Student: The target is a bacterial toxin YdaT domain-containing protein from Enterobacterales.

Target sequence: MEIKHEHLRDALRGWATELTQRTVTAEITRAYFALDLNRPHLERIEQADGTVDFDAWRNNKQRIFRWLDSDTERARQKIRLLQPAILAALPAELRARLVAGTSISYLAIRALKEHQDVVAAALLNASRVDFERECDEAERSLRELRQAYSALH

Starting binder: SDEDAERAEELKEFTMLYLQRVKRALAAGLKKNPDNEEIKQAARDYAKAYPVLKSKVKAAHKAGDLDALKALLTDAMKWHESVKEFVKARQ

Predicted structure:
């Protein structure tokens, strides 16, 4: 399941409110190099000898948050490439909420489709067995959506 | 100067980042070994040391003392490496 750009944006904005954009940048950059990513381009902040490149830190912050806040397809592509580092850097609680929120979008679309199938079965005079099967599937889909929603709220 | 004030803010913020990394390393160690008394004691030591270190960072920042801030950053980096090895050895 792919994580939508808007969900990543909301998660990172929430995390940056708790910390700072610069702190979030440092954690994402550390994960980026730990995963040996090379796209999109980020500069190394923490050197092997323990020194910190404060200019790289500032540059990476500007890049990440400019891409995150932009609606262009180019910026969205940069964030998609960065997604493994973002997920690795996020605190486990925020990562779990982000994944659960993505699941809600999928489960909501599925629940709509399953209820449409019930309506179709009724309108087309489906057999009693077929109608009850569609009802059971729709009820299960709604239950799964409710469970995912409760995990967020 | 304005450059010195900016550098002091950068040093303070990165030092606080390393203190957070120490906390996370101890928390990860406790999650994996919740009954390990040595890791529990290290976590209690962190809780006692953290407000003292945070106060020292704030005071050095307010004074614009770049040398003190650099020393605090170096100490936090060393503490983080020490805790990582400490937790790893007790897996």
């Amino acid at each position: 399941m792919e994580i939508k750009h808007e969900h990543l944006r909301d998660a990172l904005r929430g995390w940056a409110t708790e910390l700072t954009q610069r702190t979030v940048t440092a954690e994402i950059t550390r994960a980026y190099f730990a995963l040996d990513l090379n796209r999109p381009h980020l500069e190394r902040i923490e050197q092997a000898d323990g020194t910190v490149d404060f200019d790289a830190w500032r540059n990476n912050k500007q890049r990440i948050f400019r891409w995150l806040d932009s609606d262009t397809e180019r910026a969205r592509q940069k964030i998609r490439l960065l997604q493994p580092a973002i997920l690795a850097a996020l605190p486990a609680e925020l990562r779990a909420r982000l994944v659960a929120g993505t699941s809600i979008s999928y489960l909501a679309i599925r629940a709509l489709k399953e209820h449409q199938d019930v309506v179709a079965a009724a309108l087309l005079n489906a057999s009693r067995v077929d109608f009850e099967r569609e009802c059971d599937e729709a009820e299960r889909s709604l239950r799964e959506l409710r469970q995912a929603y409760s995990a967020l709220h | 100067s304005d450059e010195d004030a900016e550098r002091a803010e950068e040093l303070k913020e990165f030092t606080m980042l390393y203190l957070q990394r120490v906390k996370r390393a101890l928390a990860a160690g406790l999650k994996k070994n919740p009954d390990n008394e040595e890791i529990k004691q290290a976590a209690r030591d962190y809780a006692k040391a953290y407000p003292v270190l945070k106060s020292k960072v704030k005071a050095a920042h307010k004074a614009g003392d770049l040398d003190a801030l650099k020393a605090l950053l170096t100490d936090a980096m060393k503490w983080h490496e020490s805790v990582k090895e400490f937790v790893k050895a007790r897996q």

Nothing here is measured in a lab; both the structures and the verdict on each effect are computed predictions.

In the binder's first helix, R7 rests on the target's F54, while E13 pairs with its R22 and touches T20 and W57. Tell me what R7→K + E13→R does to affinity.

Tutor: It sharply lowers predicted affinity, and no reliable pose emerges. Reversing the charge beside the target's R22 could cause repulsion, though either replacement may contribute.

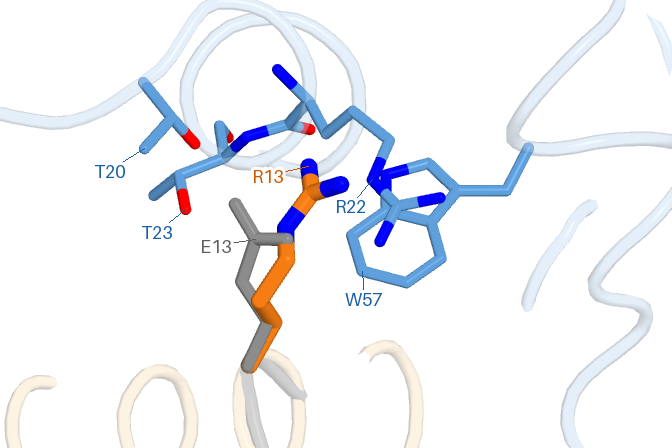
E13→R overlaid on the earlier pose near target T20, R22, T23 and W57, with old side chains gray, new ones orange and target residues blue. Each close-up shows one of several predicted models, with close polar atoms joined by dashes; the text counts only contacts that most of the models share.

Student: Binder E10 forms salt bridges with target R22 and R58 and lies against F54 and W57; V57, in helix 2, has no steady contact. What's the likely effect of E10→N + V57→I?

Tutor: Likely a gain in binding. N10 hydrogen-bonds to the target's R22 and still meets F54. A small neutral amide may suit this partly aromatic spot, but I57, though still off the interface, could matter too. This becomes the working design.

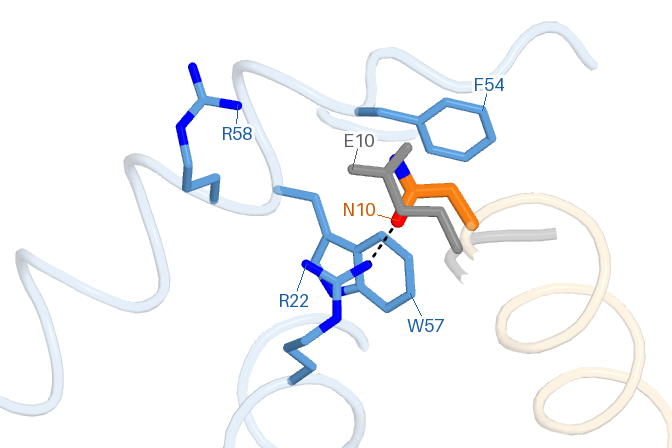
E10→N beside target R22, F54, W57 and R58.

Student: Binder F14 nestles among target A26, I45, E46, V52 and W57, and L17 touches T23. Does F14→H + L17→F outperform the working design?

Tutor: No, it is predicted to underperform badly, with no trustworthy pose. Histidine may be too polar for that largely hydrophobic pocket, or phenylalanine too bulky at 17.

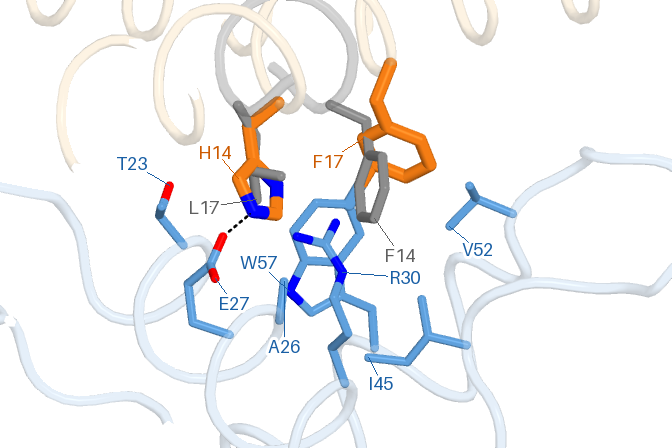
F14→H + L17→F amid target T23, A26, E27, R30, I45, V52 and W57.

Student: Binder N10 bonds to target R22, while Q20 grazes L19 and T23, and K31 grazes A92 and E93. What does N10→R + Q20→K + K31→R do to affinity?

Tutor: It lowers it in the prediction. K20 reaches the target's L19, and R31 stays peripheral. R10 lies against F54 and W57 but puts positive charge beside R22, a plausible cost.

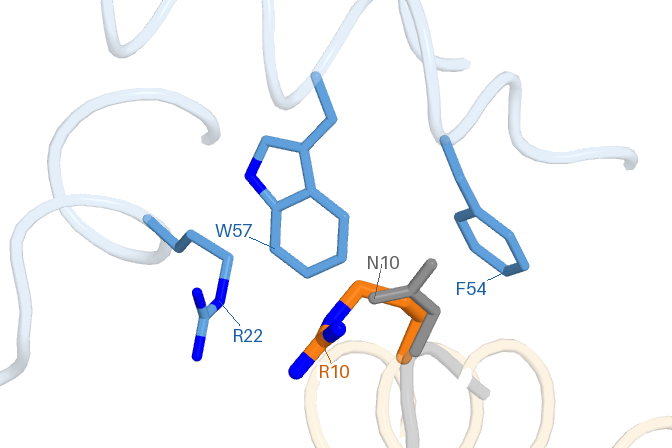
N10→R near target R22, F54 and W57.

Student: Binder R7 now only brushes target F54, F14 fills its pocket, and Q20 is marginal. What's the likely effect of R7→K + F14→L + Q20→M?

Tutor: Likely a large loss. K7 has no steady partner, and M20 meets target L19 and E27. L14 touches V52, F54 and W57 but misses A26, I45 and E46, suggesting that a ring fills the pocket better. The binder's E13 and Y18 also lose polar links.

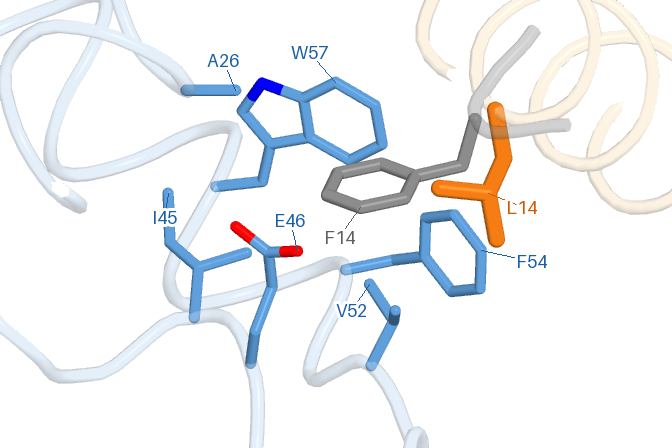
F14→L among target A26, I45, E46, V52, F54 and W57.

Student: Binder R21 bridges target E27 and E46, close to R30; E13 pairs with R22, and R7 skims F54. Is it correct that R7→F + E13→D + R21→Y binds better?

Tutor: Incorrect; it is predicted to do far worse and finds no dependable pose. Tyrosine lacks the charge for those two glutamates, and the shorter aspartate may struggle to reach the target's R22.

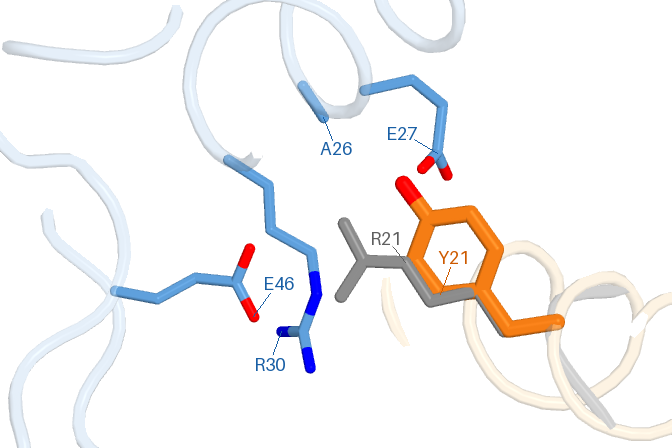
R21→Y overlaid on the earlier pose near target A26, E27, R30 and E46.

Student: Tell me what N10→V + K31→V does to affinity, given binder N10's hydrogen bond to target R22 and K31's faint contact with A92 and E93.

Tutor: Predicted affinity falls steeply, leaving the pose uncertain. Valine cannot make that side-chain bond, and its branched shape is less favorable in helices, which could matter at both positions.

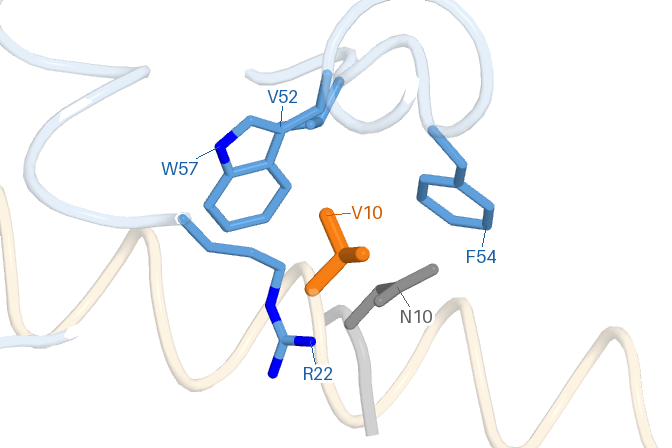
N10→V beside target R22, V52, F54 and W57.

Student: Binder R7 and Q20 hardly reach the target, whereas R21 holds two salt bridges. What should I expect from R7→V + Q20→L + R21→Y?

Tutor: Likely a large loss, with no convincing pose. Removing R21's charge is again a suspect, though the replacement isn't isolated.

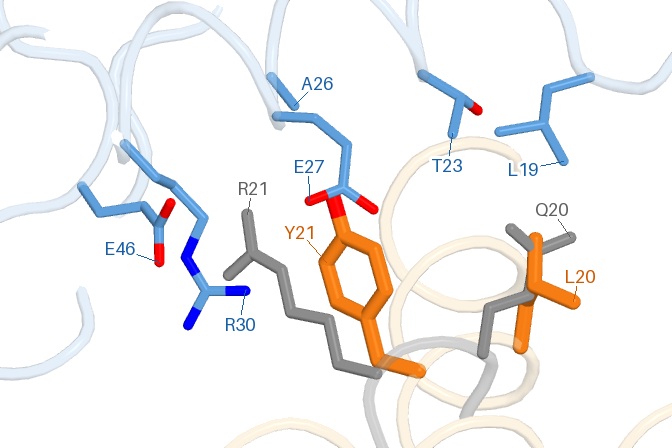
R21→Y + Q20→L near target L19, T23, A26, E27, R30 and E46.

Student: Binder E6 just reaches target R58, and L17 sits on T23. Does E6→L + L17→M beat the working design?

Tutor: No, it is predicted to fall far short. L6 has no steady contact, and M17 adds the target's A26 while the binder's F14 loses it. These modest shifts don't explain so large a drop.

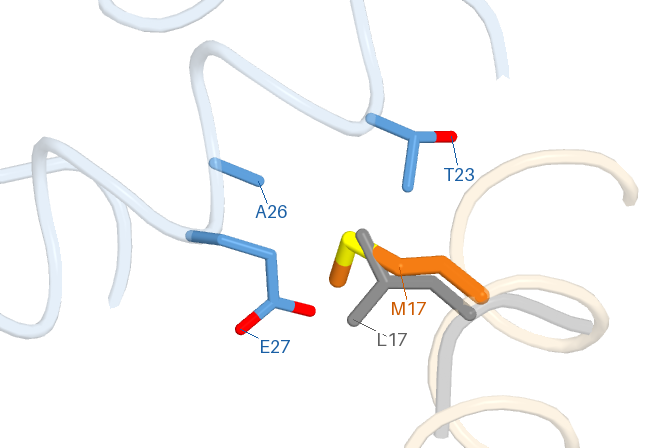
L17→M beside target T23, A26 and E27.

Student: Binder R7 skims target F54, R21 pairs with E27 and E46, and E81, in helix 3, skims R30. What does R7→H + R21→F + E81→W do to affinity?

Tutor: It greatly lowers predicted affinity, and no pose is credible. Phenylalanine offers the target's glutamates neither charge nor a hydrogen bond, which may be part of the cause.

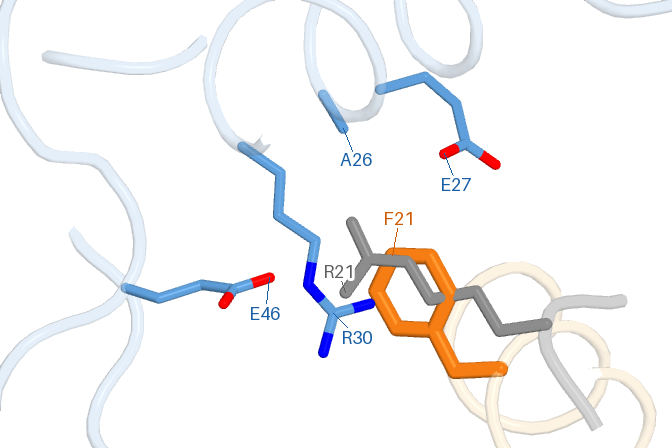
R21→F near target A26, E27, R30 and E46.

Student: Binder N10 bonds to target R22, R21 bridges the glutamates, and E81 borders R30. What's the likely effect of N10→Q + R21→W + E81→Y?

Tutor: Likely a loss. Q10 lies on the target's F54 and W57 without bonding to R22. W21 hydrogen-bonds to E27, and Y81 to E46, perhaps partly compensating for the missing salt bridges.

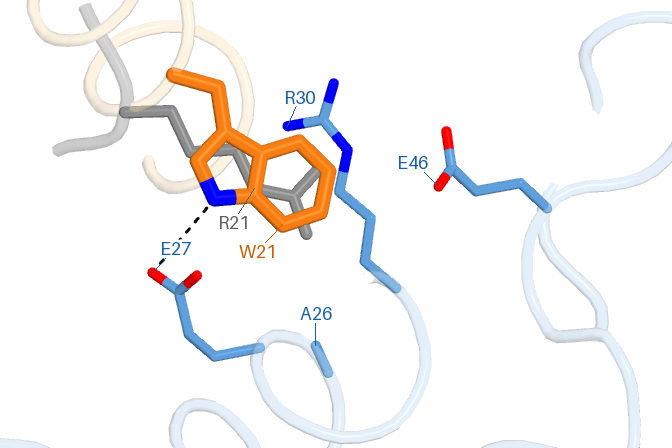
R21→W near target A26, E27, R30 and E46.

Student: Binder L11 touches target F54, E13 pairs with R22, and L17 meets T23. Is L11→Y + E13→Y + L17→H the stronger binder?

Tutor: No, it is predicted to be much weaker. Y11 keeps the target's F54, H17 moves to E27, and Y13 hydrogen-bonds to T20 and T23. Those bonds may not make up for the lost salt bridge to R22.

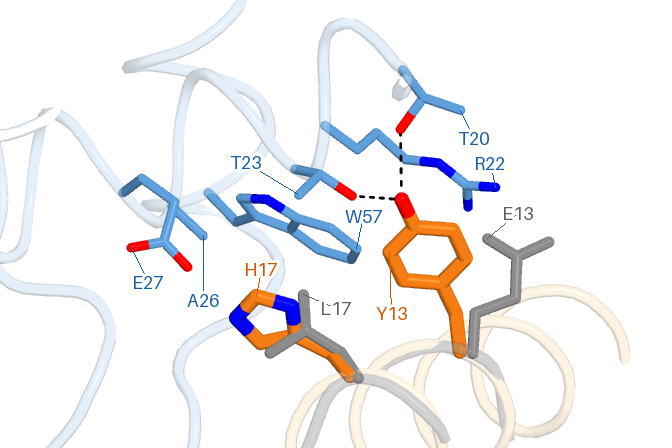
E13→Y + L17→H, with the old binder overlaid on the new pose, near target T20, R22, T23, A26, E27 and W57.

Student: Binder F14 occupies the pocket beside target E46, and M77, in helix 3, touches G50. Tell me what F14→Y + M77→F does to affinity.

Tutor: It raises predicted affinity. Y14 keeps the pocket contacts, adds the target's F54 and hydrogen-bonds to E46. The binder's Y18 switches its bond from E46 to the backbone of G50, while F77 covers D49 and G50. Both replacements plausibly improve the fit against this target loop, and both enter the working design.

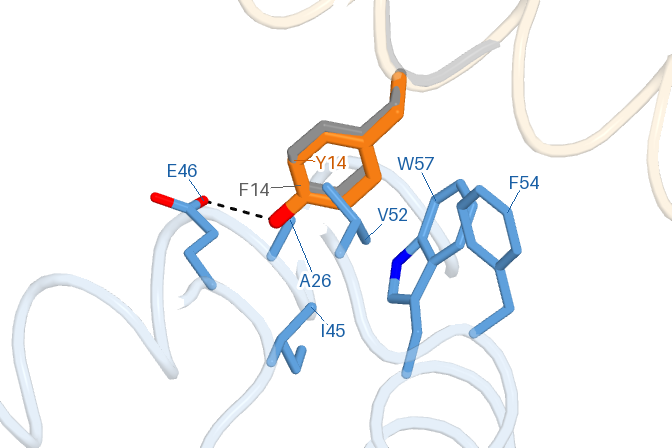
F14→Y among target A26, I45, E46, V52, F54 and W57.

Student: Binder R7 still grazes target F54, and L17 rests on T23. What's the likely effect of R7→F + L17→V?

Tutor: Likely a large loss. F7 settles against the target's R22, F54 and W57, while V17 only skims T23 and E27. The pose shifts, and the binder's N10 loses its bond to R22. The new ring may be displacing N10.

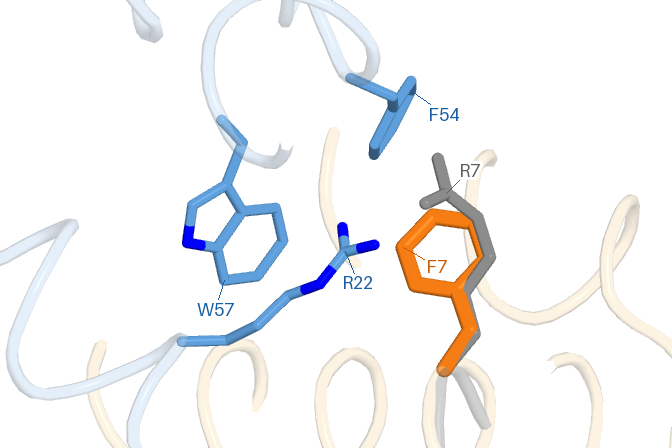
R7→F, with the old binder overlaid on the new pose, near target R22, F54 and W57.

Student: Binder N10 bonds to target R22 and touches F54 and W57, with R7 at the fringe. Does R7→E + N10→F outperform the working design?

Tutor: No, it is predicted to underperform. E7 meets the target's F54, and F10 spreads over V52, D53, F54 and W57. The pose shifts and the binder's Y14 loses F54 and W57, so the two rings may compete for one surface.

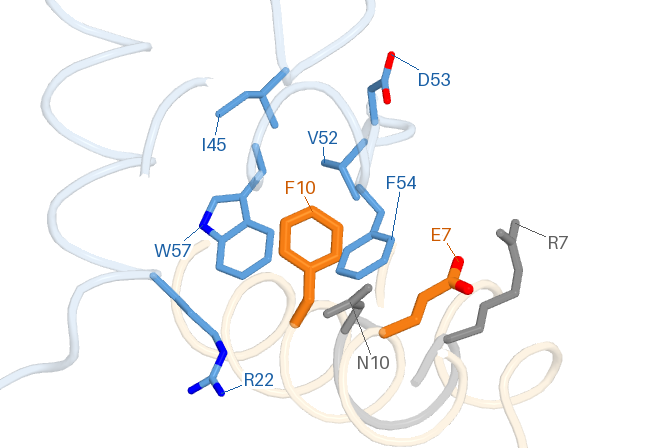
N10→F + R7→E near target R22, I45, V52, D53, F54 and W57.

Student: Binder L17 touches target T23, while Q20 and helix 3's W79 have no steady contact. What does L17→V + Q20→N + W79→Y do to affinity?

Tutor: It raises it in the prediction, so all three are kept. V17 fits against target T23 and A26, and the binder's R24 gains a bond to the backbone of A89. N20 and Y79 remain off the interface. A compact side chain may let the helix settle, but valine also appeared in a losing candidate, so its value may depend on its companions.

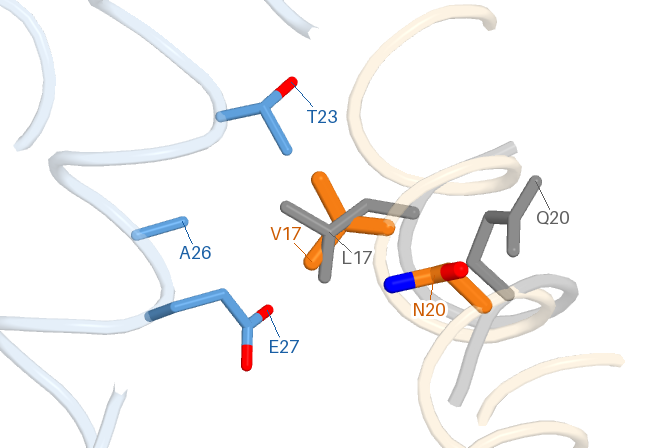
L17→V + Q20→N near target T23, A26 and E27.

Student: Which design is best overall?

Tutor: That last candidate, predicted to bind far better than the start, with a confidently modelled interface. It carries E10→N + Y at 14, V at 17, N at 20, I at 57, F at 77 and Y at 79.

Final binder: SDEDAERAENLKEYTMVYLNRVKRALAAGLKKNPDNEEIKQAARDYAKAYPVLKSKIKAAHKAGDLDALKALLTDAFKYHESVKEFVKARQ

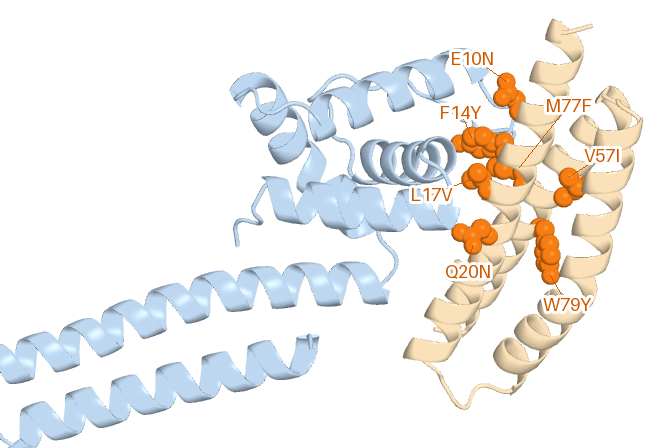
The final complex, with the target pale blue, the binder pale orange and changed side chains as orange spheres.

Student: What does this target want from a binder?

Tutor: The predictions favor an interface carried by helix 1, with an aromatic center and polar flanks. At the center, the binder's Y14 fills the pocket of target A26, I45, V52 and W57 and bonds to E46. Binder Y18, L73 and F77 cover the target loop from D49 to V52, L11 rests on F54, and compact V17 fits T23 and A26.

On one flank, the target's R22 is best served by a small amide at binder position 10 and glutamate at 13. On the other, arginines at binder positions 21 and 24 pair with the target's E27, with 21 also reaching E46.

The predictions argue against positive charge facing the target's R22, leucine or histidine at binder position 14, and rings at 7, 10, 13 or 21, particularly where new contacts displace existing polar ones. Every candidate combines replacements, so these preferences remain inferences.